# Reviewing an antibody Fv against a Nitrospirota STAS domain

An arginine on one of the target's helices is the most distinctive residue of this site, and both chains of the starting antibody Fv meet around it. The target is a STAS domain-containing protein from Nitrospirota. Every structure and outcome here is predicted, and none is measured.

Target sequence: MNNFSILSKTINGIVIFLPKGYVNDLGAENLEHACEEFLSKEMKKVVINFSEIQYINSIGASIFTGIVQKIAEHNGMLCFTNMKKVHSDVFEMLGITRHVKVFKEEKDAVNFLKESN

Starting design: VH: EVQLVESGGGLVQPGGSLRLSCAASGFTFSYFDMNWVRQAPGKGLEWVGEIMSKNVGYTTHYAESVKGRFTISRDDSKNSLYLQMNSLKTEDTAVYYCARFPFFSRRRKNESERENPWGQGTTVTVSS VL: DIVMTQTPLSLSVTPGQPASISCKSSQSNKIIILFFKVNWVLQKPGQSPQRLIYESSNRASGVPDRFSGSGSGTDFTLKISRVEAEDVGVYYCMQSHQLPTFGQGTKLEIK

A model of the two together, with the target as the first chain:
Amino acid sequence: MNNFSILSKTINGIVIFLPKGYVNDLGAENLEHACEEFLSKEMKKVVINFSEIQYINSIGASIFTGIVQKIAEHNGMLCFTNMKKVHSDVFEMLGITRHVKVFKEEKDAVNFLKESN
Amino acid sequence: EVQLVESGGGLVQPGGSLRLSCAASGFTFSYFDMNWVRQAPGKGLEWVGEIMSKNVGYTTHYAESVKGRFTISRDDSKNSLYLQMNSLKTEDTAVYYCARFPFFSRRRKNESERENPWGQGTTVTVSS
Amino acid sequence: DIVMTQTPLSLSVTPGQPASISCKSSQSNKIIILFFKVNWVLQKPGQSPQRLIYESSNRASGVPDRFSGSGSGTDFTLKISRVEAEDVGVYYCMQSHQLPTFGQGTKLEIK
Repeated sequence: MNNFSILSKTINGIVIFLPKGYVNDLGAENLEHACEEFLSKEMKKVVINFSEIQYINSIGASIFTGIVQKIAEHNGMLCFTNMKKVHSDVFEMLGITRHVKVFKEEKDAVNFLKESN
Repeated sequence: EVQLVESGGGLVQPGGSLRLSCAASGFTFSYFDMNWVRQAPGKGLEWVGEIMSKNVGYTTHYAESVKGRFTISRDDSKNSLYLQMNSLKTEDTAVYYCARFPFFSRRRKNESERENPWGQGTTVTVSS
Repeated sequence: DIVMTQTPLSLSVTPGQPASISCKSSQSNKIIILFFKVNWVLQKPGQSPQRLIYESSNRASGVPDRFSGSGSGTDFTLKISRVEAEDVGVYYCMQSHQLPTFGQGTKLEIK
């Protein structure tokens, strides 16, 4: 029905996820699992780039609370980038954006994370 | 032992300013978001604002009643939290507490939340 | 802002009897309420607040097992199975899932 995929790249110890397509419960759970794998390798600086996300359903959005918590439990850092207003409004309502640094563009998040110890 | 100790309270006239401090010990201060809470005489607890941890970029949020007048800051090297209060009003009269609140959670038990201390408070009186 | 509504606002309890305090959240989102948690705080006379219950049902360090928390969705309950004189004070529910807010408080007194 929906195509969902996750591209990931690493830059100087920063993991950048680029989920694409429809983020439902399965898609968000796959993203969470991918985060766990990098956290287990001590890669604790994470960017999720929303530019290729077409749709996020409510269950998919709520699973991001678990992603935020898991990164925080590892004393990691999480940034969101390229959010459309409809997505950022939903995440604010869910209380997620209070716990995540949000940038307009990916380069700004990478610069922020590179300057962080 | 986890401890939070507030200081800097006192008597100040309406329109004045005051700076509160909170000294933290017994935990890795930089890992945690920090909060200010106040309690007016005979009233309940009212959240004032928060400053997020280093990992969230030290972002701040405020209750509407203090937004634009109060500023929260922190110095992780000194394990210290601050509240700068400007344009004080009589309704700001309260005991001010610093506190560490539990992180929001989707369903997992978070063992680090067993000890979320509150300070002993510092009294601010805004009176003519 | 999320409003936390406590009932009753005042309790007078005979020592050894149970007490129950209700906390309702104004959170209406059908997904958020599946994950929504509250904390319970006690402020004894002349003291600063102290944590009793975190994440709706977990007792903080040093809290007697006569205290229990329960609930989900928008409805949460704090119970004291046998009230003792040292339990006197004001009980607050609060949430920090979104910008933190407290209930009005419930004053517990001994009859």

Numbering is sequential along each chain. Binder residues are marked heavy-chain or light-chain, and unmarked residues, including that arginine, Arg98, are the target's.

## Heavy-chain Thr59Asp and Arg106His, light-chain Ser96Asp and Gln98Asp

Heavy-chain Thr59 grazes Arg98 and Lys101, while heavy-chain Arg106 brushes Ile63, Thr65 and Gln69. Light-chain Ser96 and Gln98, in CDR-L3, hydrogen-bond to Arg98 through their backbones, and the glutamine also bonds to the Met93 backbone.

Versus the starting design, this variant is predicted to bind far worse and is dropped. It cannot be placed reliably on the target, so contacts cannot explain the loss.

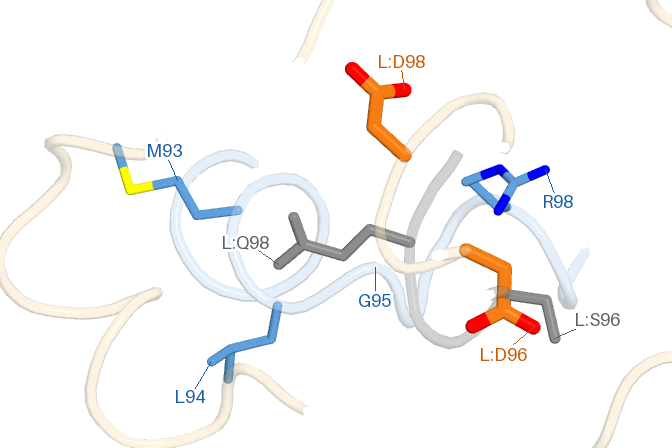
Light-chain Gln98Asp and Ser96Asp near Met93, Leu94, Gly95 and Arg98, with old side chains gray, new ones orange and target residues blue. These views use one predicted model apiece and draw its polar contacts as dashes; the discussion ignores those that don't recur across predictions.

## Heavy-chain Tyr31Arg

Heavy-chain Tyr31, in CDR-H1, rests against Asn75 and hydrogen-bonds to it. The sequence containing Tyr31Arg is predicted to bind more tightly and becomes the running best.

The arginine still lies against Asn75 but lacks the hydrogen bond. That does not explain the gain, though a positive charge may suit nearby Glu73.

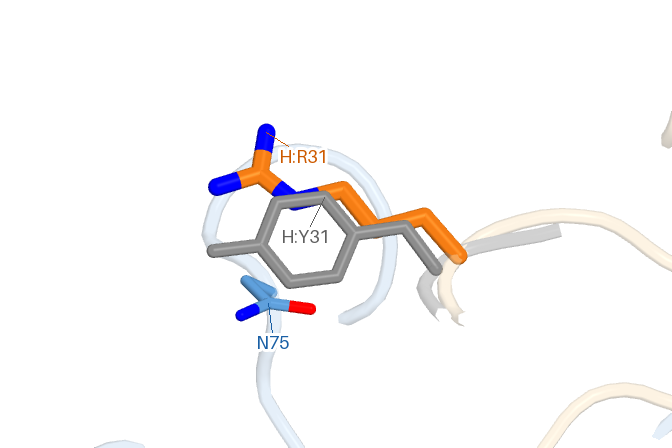
Heavy-chain Tyr31Arg beside Asn75.

## Heavy-chain Phe103Thr, light-chain Leu99Gln

Heavy-chain Phe103, in CDR-H3, lies across Val68, Gln69 and His99, and light-chain Leu99 just reaches Arg98. This variant is one to drop, with far worse predicted binding.

No dependable pose emerges. Replacing two hydrophobic side chains with polar ones may cost nonpolar burial, but neither substitution can be blamed alone.

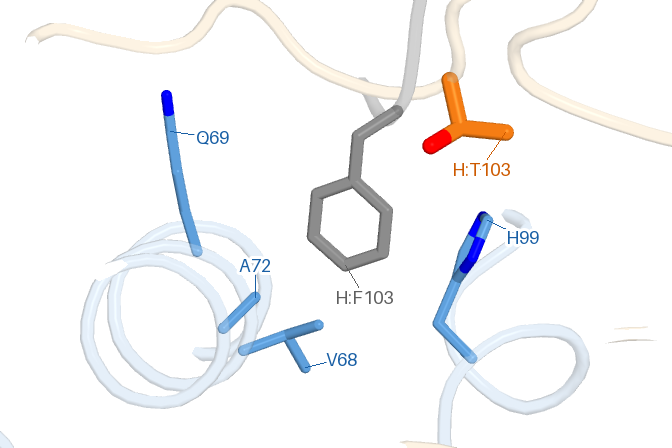
Heavy-chain Phe103Thr with Val68, Gln69, Ala72 and His99.

## Light-chain Ser96Leu and His97Leu

Light-chain Ser96 and His97 both hold Arg98 through backbone hydrogen bonds. Carrying two leucines here, the binder forms a stronger predicted interaction than the running best, and both are carried forward.

The backbone bonds survive, and light-chain Leu97 now meets Leu94, a hydrophobic pairing that plausibly helps. Elsewhere, heavy-chain Asn55 gains a hydrogen bond to Asn75, heavy-chain Arg107 settles against Ile63 and Gly66, and heavy-chain Met52 leaves Arg98. Each leucine's share of the gain is unknown.

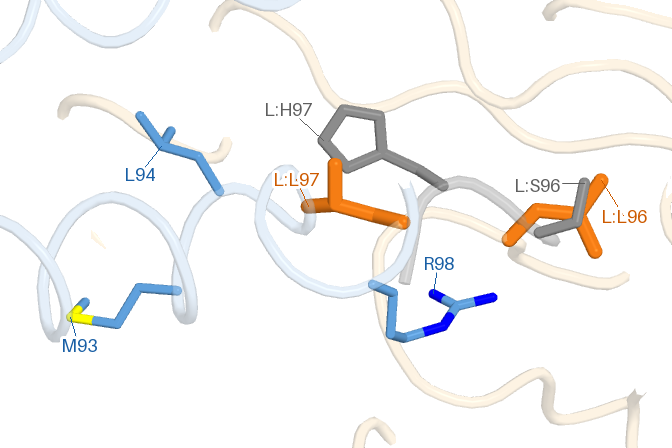
Light-chain His97Leu and Ser96Leu with Met93, Leu94 and Arg98.

## Heavy-chain Thr59Trp

Heavy-chain Thr59, in CDR-H2, has only glancing contact with Arg98 and Lys101. Thr59Trp leaves the Fv a far weaker binder in the prediction, so threonine stays.

The tryptophan leans on Lys101, and heavy-chain Arg107 gains a salt bridge to Glu29. However, heavy-chain Asn55 loses its hydrogen bonds to Asn75 and Gly76 and its packing against Gly76. The bulky ring probably displaces CDR-H2 from that target loop.

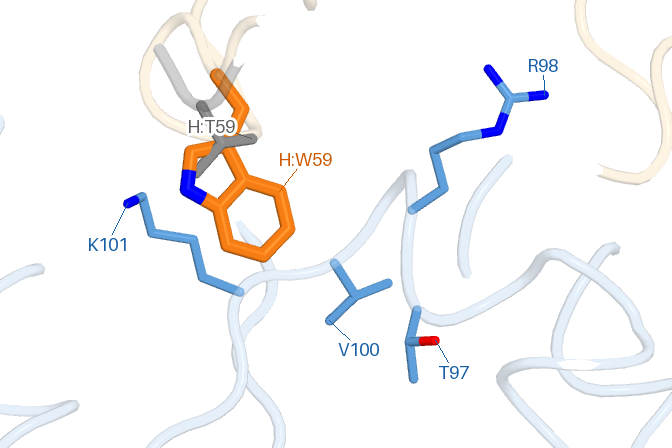
Heavy-chain Thr59Trp with Thr97, Arg98, Val100 and Lys101.

## Heavy-chain Asn55Ile and Arg107Thr

Heavy-chain Asn55 hydrogen-bonds to Asn75 and the Gly76 backbone while touching Gly76 and Met77. Heavy-chain Arg107 forms a salt bridge with Glu32 and lies against Ile63 and Gly66. The variant loses much of its predicted affinity and is set aside.

The isoleucine touches Ala72 and Met77, but its side chain cannot hydrogen-bond. The threonine makes no lasting contact. Lost polar interactions are the likely cost.

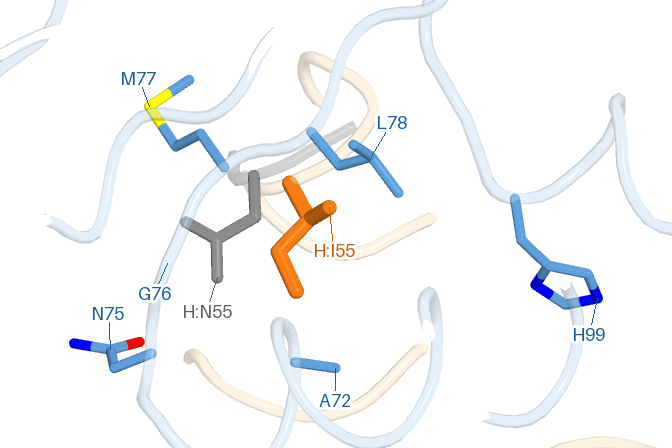
Heavy-chain Asn55Ile near Ala72, Asn75, Gly76 and Met77.

## Heavy-chain Arg107Asn

This substitution changes only the arginine that reaches Glu32, Ile63 and Gly66. Versus the running best, the variant is predicted to bind about equally well and is not adopted.

The asparagine has no steady contact, so the arginine's interactions appear dispensable. This points to heavy-chain Asn55Ile as the likelier cause of the preceding loss.

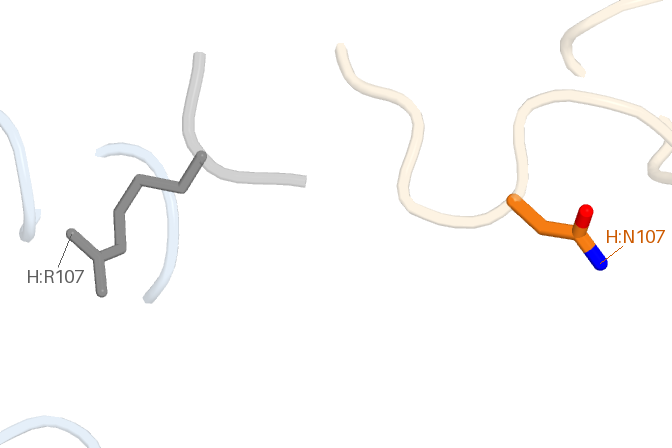
Heavy-chain Arg107Asn, with the old binder laid onto the new pose and no target residue close enough to draw.

## Heavy-chain Arg31His and Asn55Val

In the running best, heavy-chain Arg31 touches Asn75 and bonds to the Glu73 backbone, while heavy-chain Asn55 bonds to Asn75 and Gly76. The sequence containing both substitutions is predicted to bind far more loosely and is discarded.

Histidine still touches Asn75 and valine touches Gly76 and Met77, but the hydrogen bonds vanish. Heavy-chain Arg107 also leaves Ile63. Packing alone seems insufficient along this target loop.

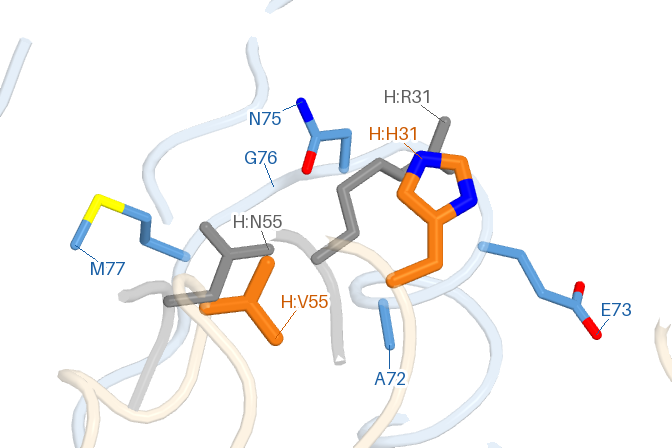
Heavy-chain Asn55Val and Arg31His with Ala72, Glu73, Asn75, Gly76 and Met77.

## Heavy-chain Arg31Tyr, Phe103Gly, Ser105Thr and Asn110Lys

Heavy-chain Arg31 contacts Glu73 and Asn75, and heavy-chain Phe103 covers Val68 and Gln69. Heavy-chain Ser105 and Asn110 hydrogen-bond to Gln69 and Glu73, respectively. The variant brings no clear gain or loss in predicted binding, and the running best stands.

Tyrosine rests on Asn75, threonine skims Gln69 and Glu73, and neither glycine nor lysine holds a contact. Heavy-chain Asn55 loses its Asn75 bond and Gly76 packing, and heavy-chain Arg107 leaves Ile63. The contacts do not explain why so many losses are tolerated, which cautions against calling any of them essential.

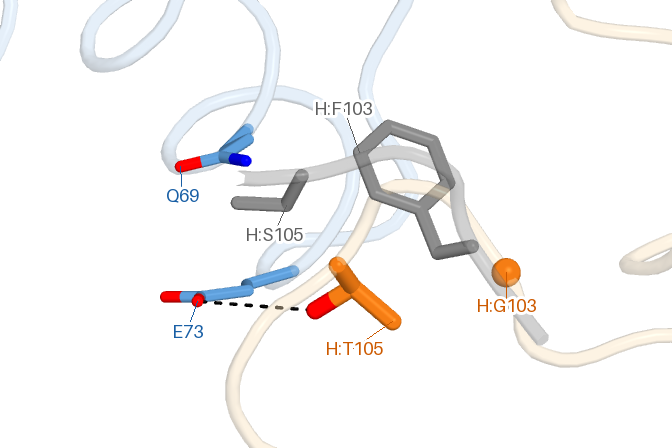
Heavy-chain Ser105Thr and Phe103Gly near Gln69 and Glu73, with the old binder laid onto the new pose.

## Heavy-chain Val56Ile, light-chain Leu99Glu

Heavy-chain Val56 fits against His99 and Val100, and light-chain Leu99 against Arg98. Carrying these substitutions, the binder forms a weaker modelled interaction than the running best, so neither is kept.

The isoleucine retains only His99, and the glutamate grazes Arg98 without forming a salt bridge. Heavy-chain Asn55 and Arg107 lose packing against Gly76 and Ile63, respectively. Poorer fit may outweigh any relief as heavy-chain Arg108 moves away from the like charge of Lys70.

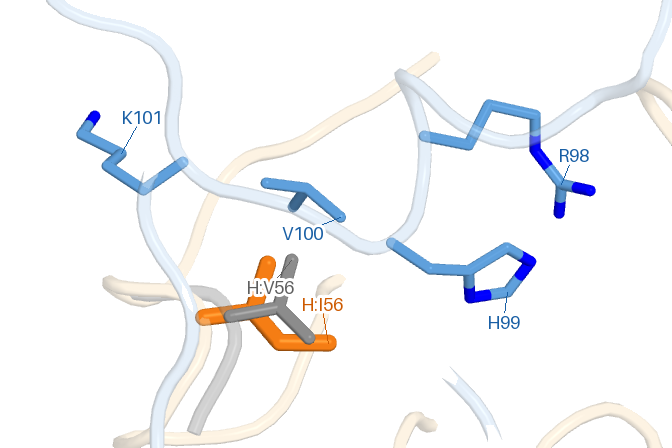
Heavy-chain Val56Ile with Arg98, His99, Val100 and Lys101.

## Heavy-chain Ser105Ile, light-chain Asn29Trp

Heavy-chain Ser105 hydrogen-bonds to Gln69, and light-chain Asn29, in CDR-L1, touches Met93. The pair leaves the Fv about as good a binder in the prediction and is not carried forward.

Isoleucine lies against Thr65 and Gln69, tryptophan stays on Met93, and light-chain Ile31 reaches Leu94. Heavy-chain Arg107 leaves Ile63 and Gly66, and heavy-chain Arg108 parts from Lys70. The gains and losses may simply cancel.

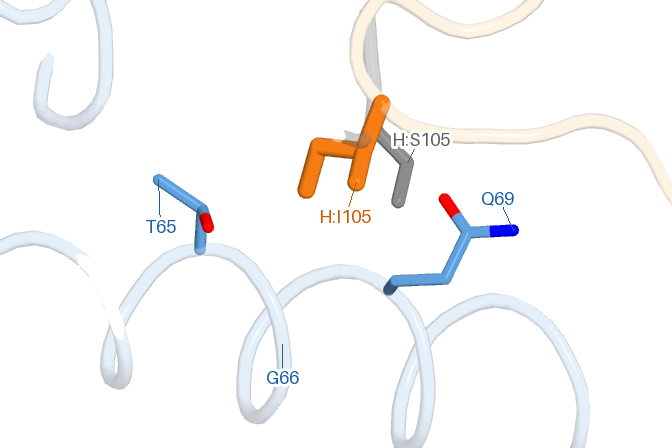
Heavy-chain Ser105Ile with Thr65, Gly66 and Gln69.

## Heavy-chain Phe103Trp, Arg107Leu and Arg108Leu, light-chain Phe35Asn

Heavy-chain Phe103 covers Val68 and Gln69, and heavy-chain Arg107 reaches Glu32, Ile63 and Gly66. Heavy-chain Arg108 makes a backbone bond to Gln69 and a salt bridge to Glu73, but sits near positively charged Lys70. Light-chain Phe35 touches Ser62. The variant gains predicted affinity and becomes the running best.

The tryptophan spans Thr65, Val68, Gln69 and His99, while heavy-chain Phe104 shifts from Thr65 and His99 to Gln69. Heavy-chain Leu107 only brushes Gln69 and Glu73, heavy-chain Leu108 has no steady partner, and light-chain Asn35 meets Leu94. Broader aromatic coverage and less charge repulsion are both plausible causes, but no substitution is isolated.

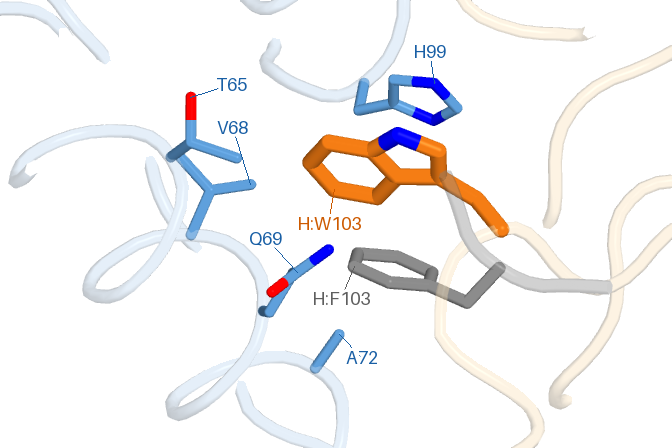
Heavy-chain Phe103Trp with Thr65, Val68, Gln69, Ala72 and His99.

## Heavy-chain Gly57Leu, light-chain Leu96Glu

Heavy-chain Gly57 scarcely reaches Phe112, and light-chain Leu96 bonds to Arg98 through its backbone. Versus the running best, this variant is predicted to bind far worse and is dropped.

The new leucine rests on Phe112 and the glutamate keeps the backbone bond, but heavy-chain Asn55 loses its hydrogen bonds to Asn75. Replacing glycine may distort CDR-H2, or the added charge may sit poorly in CDR-L3.

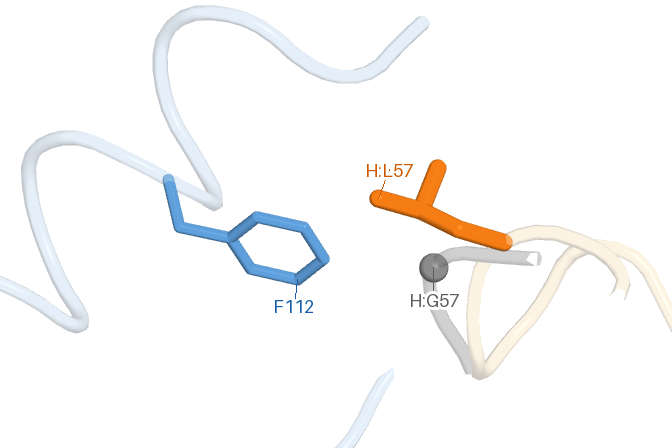
Heavy-chain Gly57Leu beside Phe112.

## Light-chain Gln98Asp

Light-chain Gln98 hydrogen-bonds to the Met93 backbone and, through its own backbone, to Arg98. The sequence containing Gln98Asp is predicted to bind far more loosely, so glutamine stays.

Aspartate keeps the Arg98 bond but loses Met93, probably because it is shorter and cannot donate a hydrogen bond to a carbonyl. Heavy-chain Asn55 also loses its bond to the Asn75 backbone.

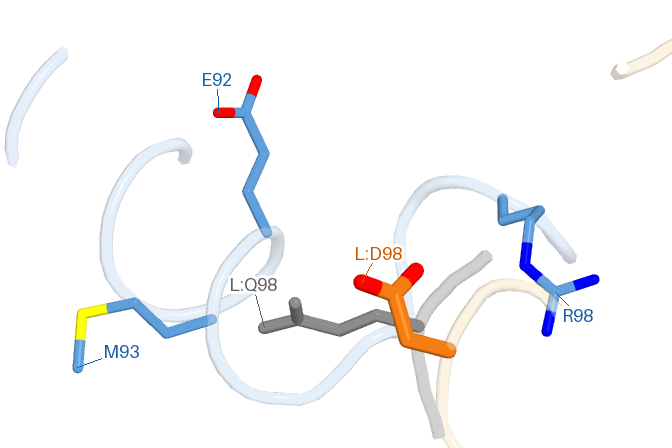
Light-chain Gln98Asp with Glu92, Met93 and Arg98.

## Heavy-chain Ser105Glu

In the running best, heavy-chain Ser105 no longer has a steady target contact. The Ser105Glu variant is a keeper, with better predicted binding.

Glutamate has no steady contact either, so direct interactions do not explain the gain. It may help balance the charge of the basic CDR-H3 loop.

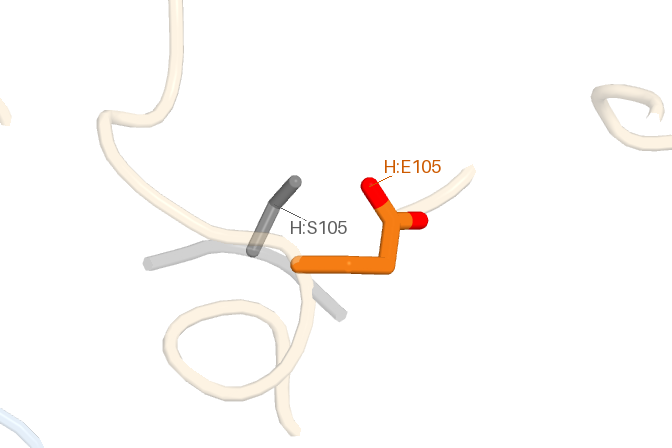
Heavy-chain Ser105Glu, with no target residue close enough to draw.

## The resulting design and what the target wants

The overall best carries heavy-chain Tyr31Arg, Phe103Trp, Ser105Glu, Arg107Leu and Arg108Leu, with light-chain Phe35Asn, Ser96Leu and His97Leu. It is predicted to bind far better than the start, with a confidently modelled interface.

Final design: VH: EVQLVESGGGLVQPGGSLRLSCAASGFTFSRFDMNWVRQAPGKGLEWVGEIMSKNVGYTTHYAESVKGRFTISRDDSKNSLYLQMNSLKTEDTAVYYCARFPWFERLLKNESERENPWGQGTTVTVSS VL: DIVMTQTPLSLSVTPGQPASISCKSSQSNKIIILNFKVNWVLQKPGQSPQRLIYESSNRASGVPDRFSGSGSGTDFTLKISRVEAEDVGVYYCMQLLQLPTFGQGTKLEIK

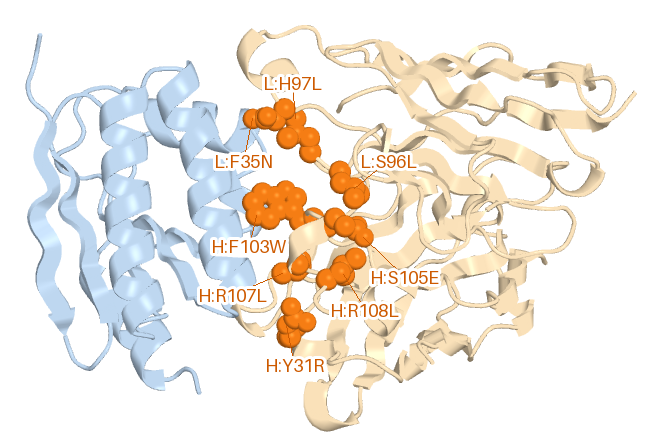
The whole final complex, with the target pale blue, the binder pale orange and side chains that differ from the start as orange spheres.

Around Arg98, the predictions favor a salt bridge from heavy-chain Glu50, packing from heavy-chain His61, and backbone bonds from light-chain positions 96 to 98. Leucines at light-chain 96 and 97 help as a pair, the latter covering Leu94. Light-chain Gln98 supplies an amide long enough to reach the Met93 backbone. Despite the arginine's charge, every variant adding an acid to CDR-L3 fares worse, although only light-chain Gln98Asp is tested alone.

At Asn75 and Gly76, the predictions favor the small hydrogen-bonding side chain of heavy-chain Asn55, with heavy-chain Arg31 nearby. They argue against making heavy-chain 55 hydrophobic or adding bulk to CDR-H2. The case against bulk is direct at heavy-chain Thr59 and comes only from combinations at heavy-chain Val56 and Gly57.

Across Thr65, Val68, Gln69 and His99, the favored design uses a broad aromatic, heavy-chain Trp103, which also hydrogen-bonds to His99 in the final model. Heavy-chain Phe104 packs alongside, and heavy-chain Arg106 pairs with Glu73. CDR-H3 appears the more forgiving loop: heavy-chain 107 can give up its salt bridge, and glutamate at heavy-chain 105 improves predicted binding without a steady contact.